# Side-chain replacements in a minibinder against a Streptomyces I36 protein

The target is a peptidase inhibitor family I36 protein from Streptomyces.

Target sequence: MTSIKIRTFAVALATIGATTLTASSAQAAQQGYDCDTGYVCFYSGPNGTGTRCAWLVDDPDWQGGNIQCNAFSVPRSIYNMGVAGYPDHIAYYQETDYVNRKGCTAPGQYGNLAGTYSIRSHKWHRSC

Starting minibinder sequence: QVEMSPAAKKLARELAKQAPPDLAKELRKIANGEMSPEPKAQSKFFKAVAKAELTPEQKEQVEEIIEDIREWVALNQ

Here is the predicted structure of the unmutated complex.
Amino acid sequence: MTSIKIRTFAVALATIGATTLTASSAQAAQQGYDCDTGYVCFYSGPNGTGTRCAWLVDDPDWQGGNIQCNAFSVPRSIYNMGVAGYPDHIAYYQETDYVNRKGCTAPGQYGNLAGTYSIRSHKWHRSC
Amino acid sequence: QVEMSPAAKKLARELAKQAPPDLAKELRKIANGEMSPEPKAQSKFFKAVAKAELTPEQKEQVEEIIEDIREWVALNQ
Repeated sequence: MTSIKIRTFAVALATIGATTLTASSAQAAQQGYDCDTGYVCFYSGPNGTGTRCAWLVDDPDWQGGNIQCNAFSVPRSIYNMGVAGYPDHIAYYQETDYVNRKGCTAPGQYGNLAGTYSIRSHKWHRSC
Repeated sequence: QVEMSPAAKKLARELAKQAPPDLAKELRKIANGEMSPEPKAQSKFFKAVAKAELTPEQKEQVEEIIEDIREWVALNQ
């Protein structure tokens, strides 16, 4: 927390994290994303549309196990509502058991995925 | 339905004594066995955690509770 004025123009500065974090949540809702705090949500359609799968925990196999959401295998969008300061980044993988990482999101990030690969597992991390 | 462990309830009760009000309220639900595994109830706890300004020691304790919640939610799916 060393910044002073630089952070205030924020907008300018604006592009600055605190405002972005708040605006990111509002912007996600305006674009149709719906994800509960603490969860990561993947969607079968772009822009947070389609069927939603939501996890509080890791999932080593989307298609199996006690906690699963197998309504789709090729996600088109993601919204990471992890709580900052804890394991809060989501890495997602093409294969089970966290093999072949295809991407990673920080807490608060949302957006479209390429839609060209299936995902079979994801894991919470402290960083990408 | 499986209840959270006695250790998790005890930790939640102790942490609630000095946690900020919104977080303390949620921690007391855990301590009293009143926490629902439903997503909205869980999100309420996580919102309270996100708002709280905690010491490093308190953050470690909260992280332990989060691990217990995640395990417990998995058992009550």

All structures and outcomes described here are predictions, and none rests on a measurement.

## Helix 4 and the neighboring face of helix 3

In trial 1, the model indicates that p.Arg70Val probably lowers affinity relative to the starting design, which serves as the reference. Binder Arg70, on helix 4, hydrogen-bonds to the backbone of target Leu56 and lies against target Val57. The variant cannot be placed reliably, but valine is short and has no side-chain hydrogen-bond donor, which may explain the loss.

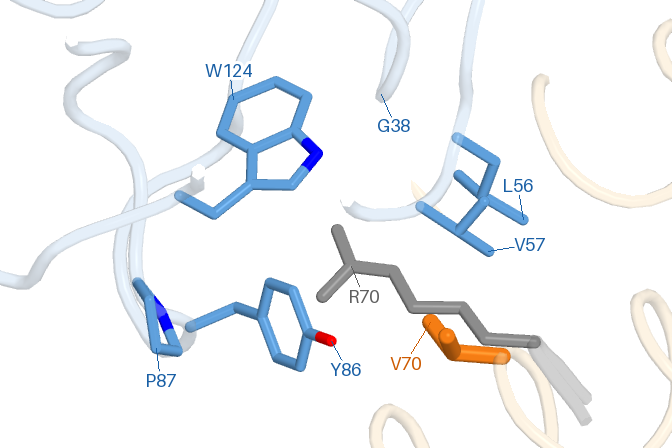
The p.Arg70Val site, with the old side chain in gray, the new one in orange and target residues, including Leu56, Val57 and Trp124, in blue. In every panel, a dashed line is a polar contact in that particular model; a bond that most other predictions lack is treated as absent in the text.

Trial 2 compares p.Val62Ile with the reference, and predicted binding is about equivalent. Both valine and isoleucine at this helix 4 position rest against target Tyr86, so the extra carbon appears to fit without adding anything useful. Val62 is retained.

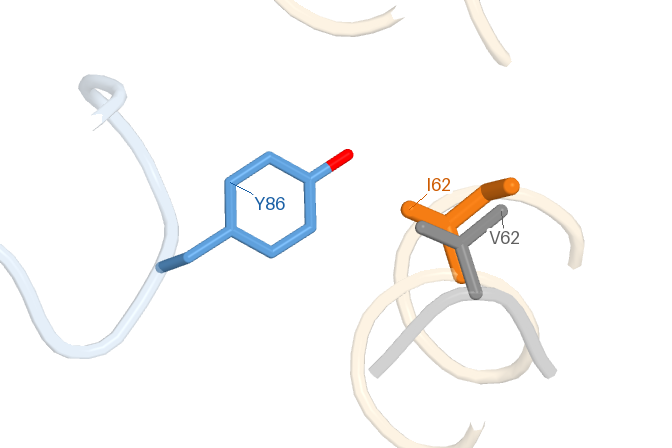
The p.Val62Ile replacement beside target Tyr86.

Trial 3, p.Ile66Glu, is annotated as a far worse binder in the prediction. Binder Ile66, a turn along from Val62, also contacts target Tyr86, whereas the glutamate variant has no dependable bound position. Putting a carboxylate into this nonpolar contact probably carries a heavy desolvation cost.

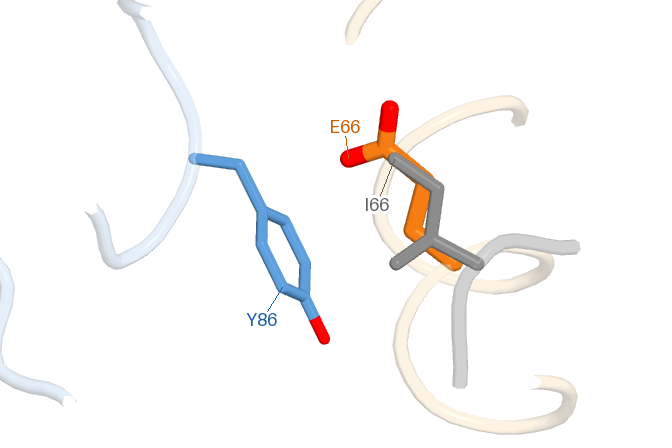
The p.Ile66Glu replacement with target Tyr86.

For p.Phe46Met in trial 4, the computed verdict is unfavorable. Binder Phe46, on helix 3, sits against target Thr37, Gly38, Leu56 and Val83. Methionine loses Leu56 while keeping the others, and binder Lys40 stops packing against target Asp36. A flexible chain, though hydrophobic, seems to cover this patch less well than a broad ring.

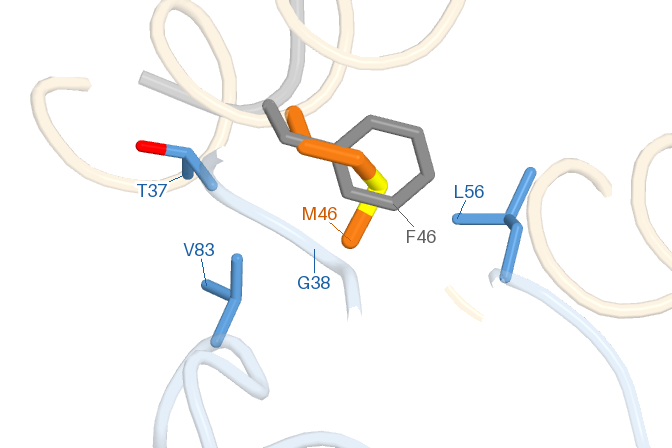
The p.Phe46Met replacement among target Thr37, Gly38, Leu56 and Val83.

With p.Arg70Glu in trial 5, predicted binding falls sharply. No reliable arrangement of the complex emerges. Glutamate is shorter than arginine and cannot donate a hydrogen bond to the backbone of target Leu56, and its negative charge may be poorly suited to carbonyl oxygens there.

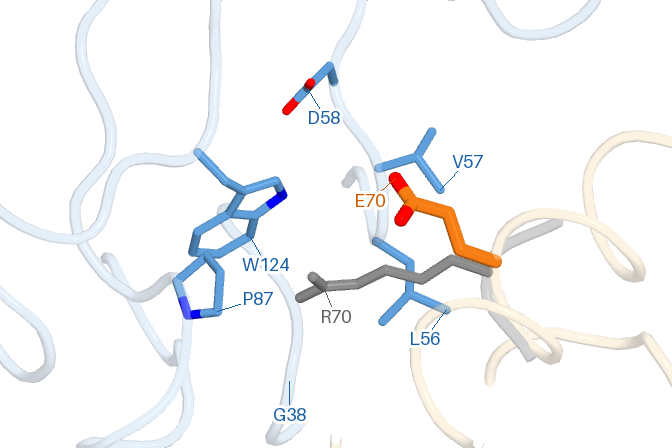
The p.Arg70Glu variant laid onto the earlier design's pose, near target Leu56, Val57, Asp58 and Trp124.

According to the model, p.Val49Ala in trial 6 probably reduces affinity. Binder Val49 meets target Tyr86 from helix 3, and the placement of the alanine variant is uncertain. A lone methyl group may be too small to maintain contact with the ring.

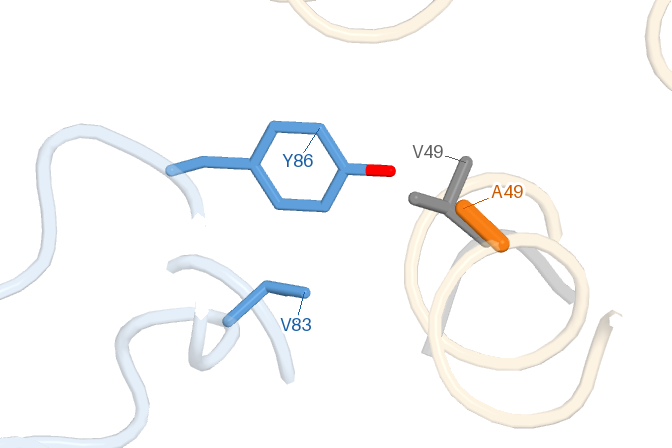
The p.Val49Ala replacement with target Val83 and Tyr86.

Trial 7 sets p.Phe46Lys against the reference, and its modelled binding is much worse. The variant has no well-defined binding mode. The likely difficulty is that a charged amine replaces the ring that covers the hydrophobic side chains of target Leu56 and Val83.

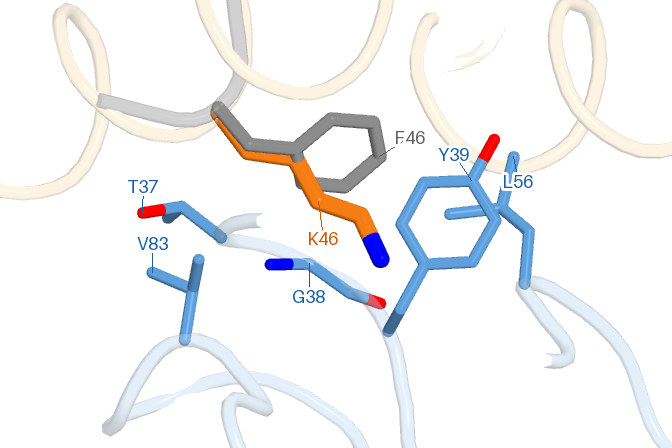
The p.Phe46Lys variant superimposed on the earlier design's pose, with target Thr37, Gly38, Tyr39, Leu56 and Val83.

## Around target Asp36, Leu56 and Tyr86

The prediction marks p.Lys40Leu, trial 8, as probably neutral. Binder Lys40, on helix 3, lies against target Asp36 and forms a salt bridge with it, while leucine makes no persistent target contact. The ion pair therefore seems to contribute little, as is common where water competes for the charges. The reference is unchanged.

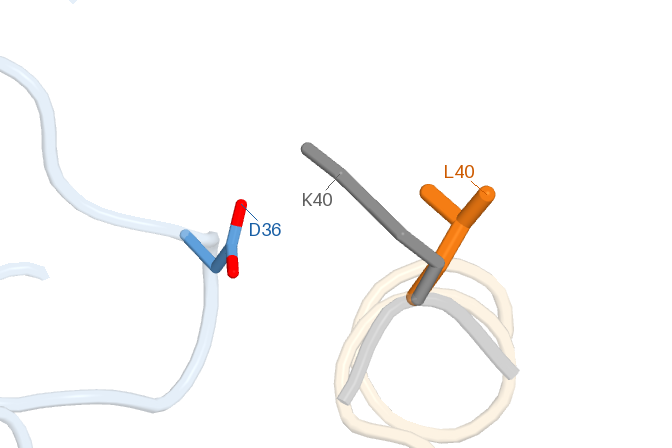
The p.Lys40Leu replacement beside target Asp36.

For p.Ile69Leu in trial 9, the predicted effect on binding is favorable. Binder Ile69, on helix 4, only grazes target Leu56, and leucine has no lasting contact with the target. Elsewhere, binder Gln42 gains packing against target Tyr39, and binder Ala50 against target Val83. The benefit may be indirect, arising from how the helices settle together. This variant becomes the reference.

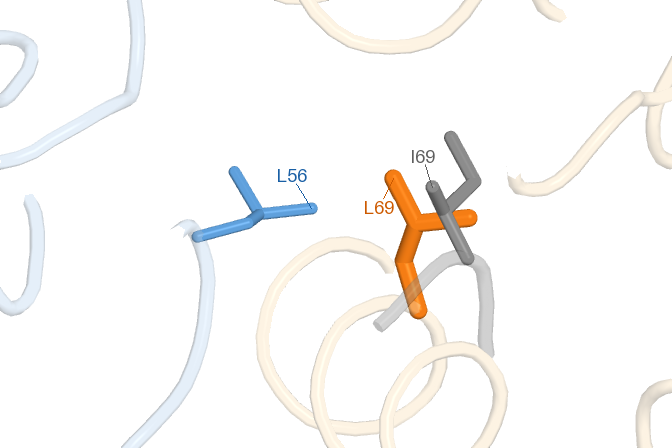
The p.Ile69Leu replacement near target Leu56.

With p.Arg70Ile in trial 10, expected binding goes down. In the current reference, binder Arg70 hydrogen-bonds to the backbones of target Leu56 and Pro87 and leans on target Trp124. Isoleucine contacts only target Val57, and this nonpolar packing apparently does not make up for the lost interactions.

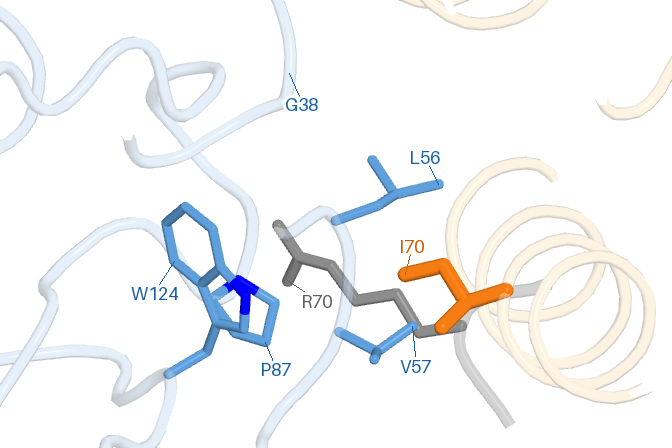
The p.Arg70Ile replacement with target Leu56, Val57, Pro87 and Trp124.

In trial 11, the model suggests that p.Val62Arg greatly lowers affinity. Valine contacts target Tyr86, but the arginine variant cannot be positioned with confidence. Given that isoleucine is tolerated, the site seems to suit a compact hydrophobic group and to accommodate a long, charged one poorly.

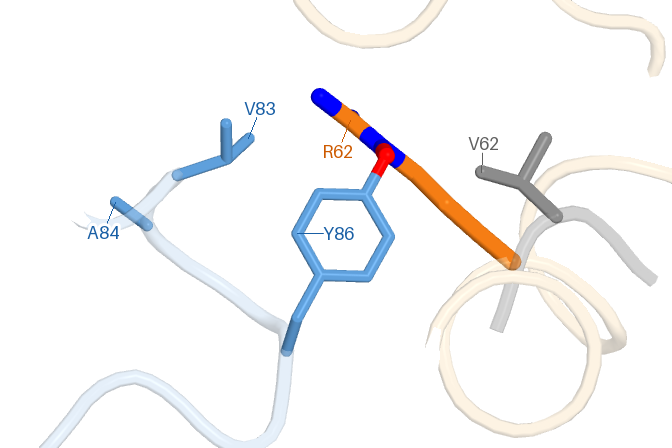
The p.Val62Arg replacement with target Val83, Ala84 and Tyr86.

## Helix 3 and the loop before it

Trial 12 compares p.Gln42Leu with the reference, and computed binding is about the same. Binder Gln42, on helix 3, rests against target Tyr39 and Leu56, which leucine merely brushes. Close packing at this position appears dispensable, and the replacement is not carried forward.

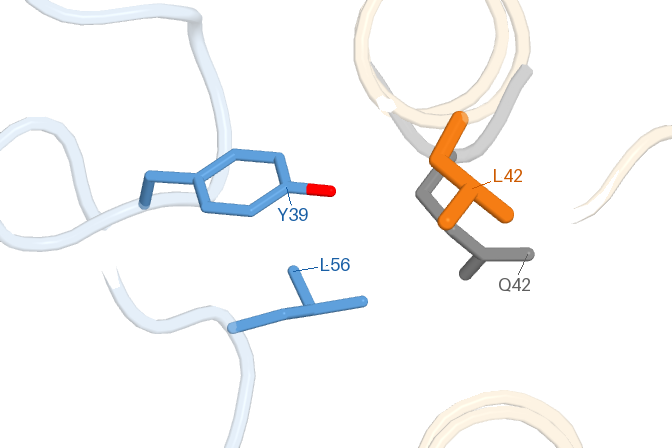
The p.Gln42Leu replacement beside target Tyr39 and Leu56.

Trial 13, p.Glu38Phe, is classed by the prediction as probably a worse binder. Neither side chain at this loop position engages the target consistently, although binder Gln42 loses its packing against target Tyr39. Since weakening that contact matters little in trial 12, the contacts leave the result largely unexplained.

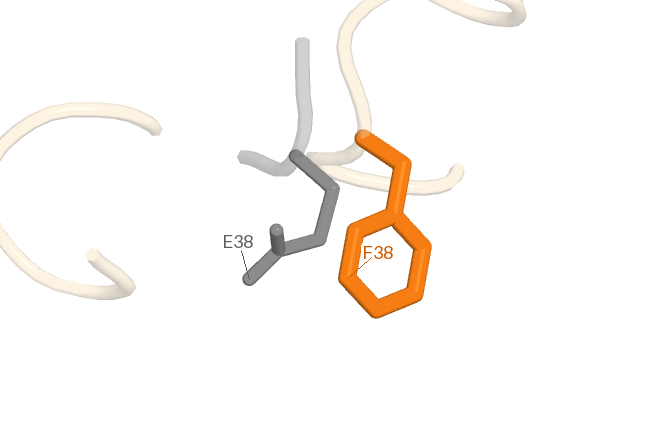
The p.Glu38Phe replacement, with no target residue close enough to be drawn.

For p.Pro37Leu in trial 14, the computed verdict is favorable. This loop position has no stable target contact before or after, but binder Gln77 gains a backbone hydrogen bond to target Asn66. Removing proline's backbone constraint might let the binder seat differently, though the contacts do not establish a mechanism. The variant, carrying Leu37 and Leu69, becomes the reference.

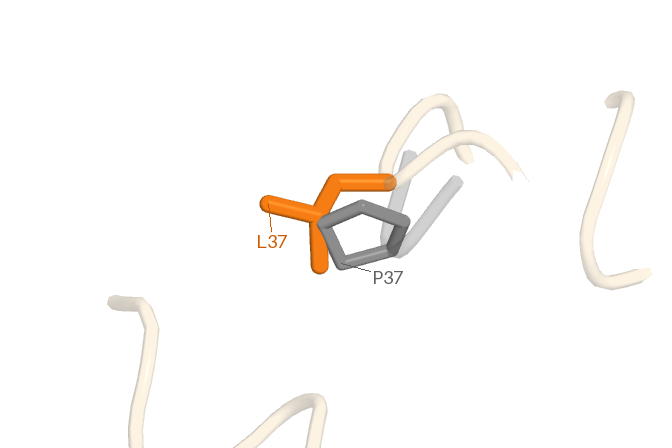
The p.Pro37Leu replacement, with no target residue near enough to show.

With p.Phe46His in trial 15, predicted binding drops steeply. Like phenylalanine, histidine lies against target Thr37, Gly38, Leu56 and Val83, so the contact partners do not explain the drop. Taken with methionine and lysine, the result suggests that this patch needs a side chain that is both large and nonpolar, with polarity the costlier departure.

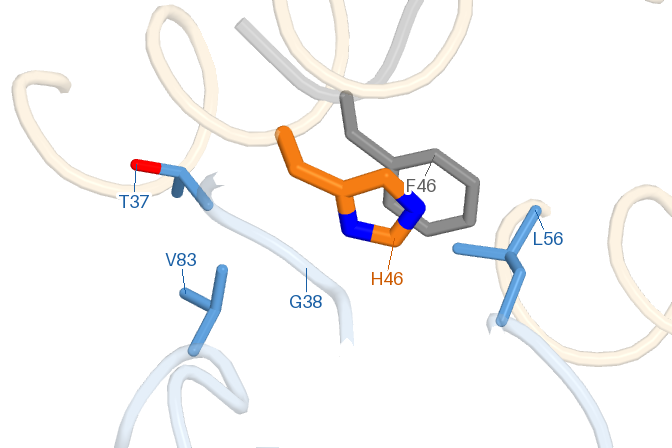
The p.Phe46His replacement among target Thr37, Gly38, Leu56 and Val83.

According to the model, p.Ser43Asp in trial 16 probably weakens affinity. Binder Ser43, on helix 3, touches target Asp36 and hydrogen-bonds to the backbone of target Thr37. Aspartate keeps that bond and adds another to Thr37, but brings a negative charge close to Asp36.

The surrounding interface also shifts. Binder Gln42 gains a hydrogen bond to target Tyr39, and binder Arg70 and Gln77 gain packing against target Leu56 and Ile67, respectively. Binder Gln42 and Ala50 lose their respective packing against target Leu56 and Val83, and binder Glu67 loses a salt bridge to target Arg126. Charge repulsion and these losses plausibly outweigh the gains.

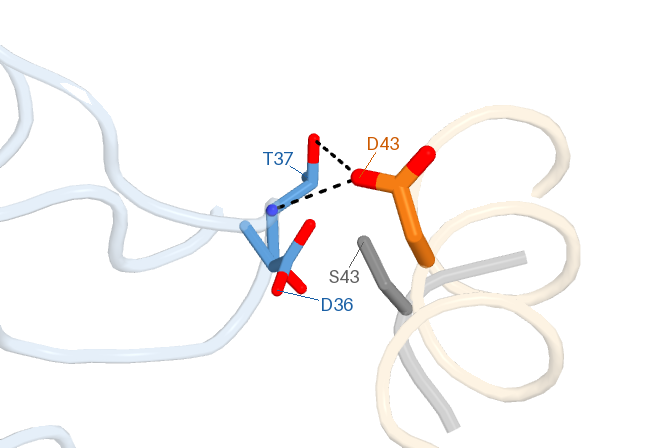
The p.Ser43Asp replacement beside target Asp36 and Thr37.

## Helix 4 near target Tyr86 and Pro87

Trial 17, p.Lys59Glu, is annotated as probably a weaker binder in the model. Binder Lys59, on helix 4, makes only glancing contact with target Tyr86. Glutamate instead lies against target Arg7 and forms a salt bridge with it, while binder Gln77 gains contact with target Ile67. These additions do not account for the decline, and they show that a new salt bridge need not improve a design.

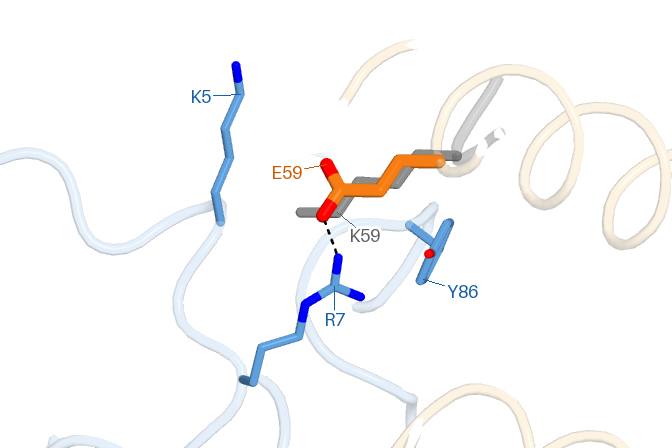
The p.Lys59Glu replacement with target Lys5, Arg7 and Tyr86.

Trial 18 weighs p.Arg70Tyr against the reference, and predicted binding is far worse. Arginine here hydrogen-bonds to the backbones of target Leu56 and Pro87 and lies along target Val57 and Trp124. The tyrosine variant yields no trustworthy bound structure. Its rigid ring presumably cannot reproduce arginine's combination of reach, positive charge and hydrogen-bond donors, which valine, isoleucine and glutamate also lack.

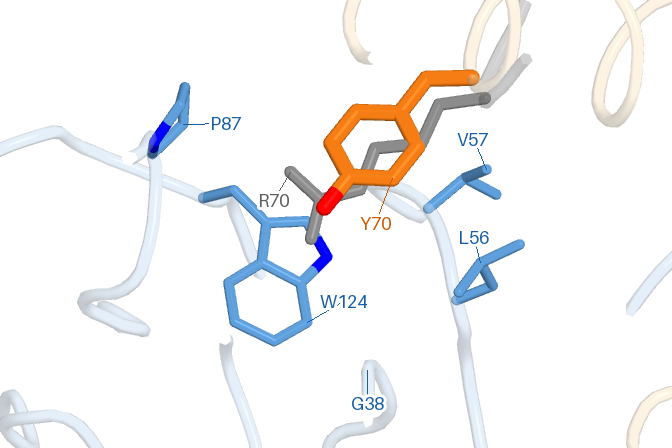
The p.Arg70Tyr replacement with target Leu56, Val57, Pro87 and Trp124.

For p.Glu63Asp in trial 19, the predicted effect on binding is strongly favorable. Binder Glu63, on helix 4, contacts target Tyr86 and Pro87 and forms a salt bridge with target Arg126. Aspartate keeps the Tyr86 contact and the salt bridge but no longer packs against Pro87, and binder Gln77 gains packing against target Ile67. That gain also appears in trials 16 and 17, so it is unlikely to be the whole explanation. The shorter side chain may hold the ion pair with less crowding or less loss of flexibility. The replacement is kept.

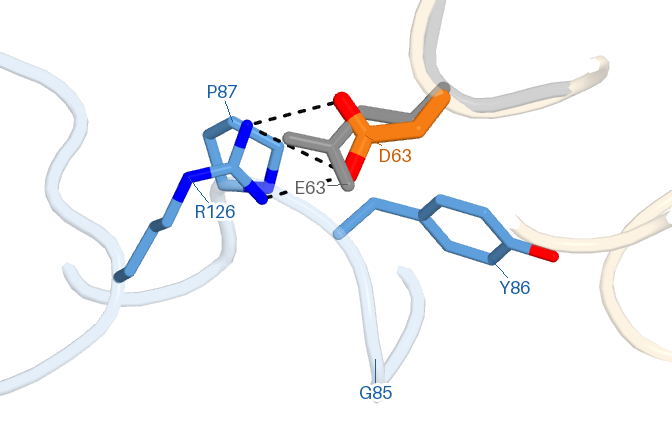
The p.Glu63Asp replacement with target Gly85, Tyr86, Pro87 and Arg126.

## The interface as a whole

The best design combines p.Pro37Leu, p.Glu63Asp and p.Ile69Leu. It is predicted to bind far better than the starting design, and its interface is modelled with confidence.

Final minibinder sequence: QVEMSPAAKKLARELAKQAPPDLAKELRKIANGEMSLEPKAQSKFFKAVAKAELTPEQKEQVDEIIEDLREWVALNQ

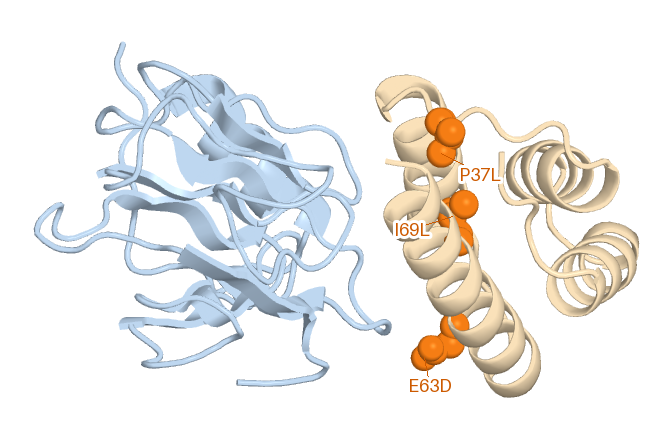
The final complex, with the target in pale blue, the binder in pale orange and the side chains that differ from the start as orange spheres.

The predictions favor a binder with a hydrophobic center. Phenylalanine is the best residue tried at binder position 46, where it covers target Thr37, Gly38, Leu56 and Val83. Around target Tyr86, branched nonpolar side chains are preferred: valine at binder position 49, valine or isoleucine at 62, and isoleucine at 66.

Among the polar contacts, the predictions favor arginine at binder position 70, reaching the backbones of target Leu56 and Pro87, and aspartate over glutamate at 63, paired with target Arg126. Small, neutral serine suits binder position 43, beside target Asp36. Binder positions 40 and 42 tolerate leucine without benefit, whereas leucine at 37 and 69 is favored despite making no steady contact with the target.

The changes to avoid, as modelled, are charge at binder positions 46, 62 and 66, histidine or methionine at 46, a smaller side chain at 49, acidic residues at 43 and 59, phenylalanine at 38, and the exchange of Arg70 for an aliphatic, aromatic or acidic side chain.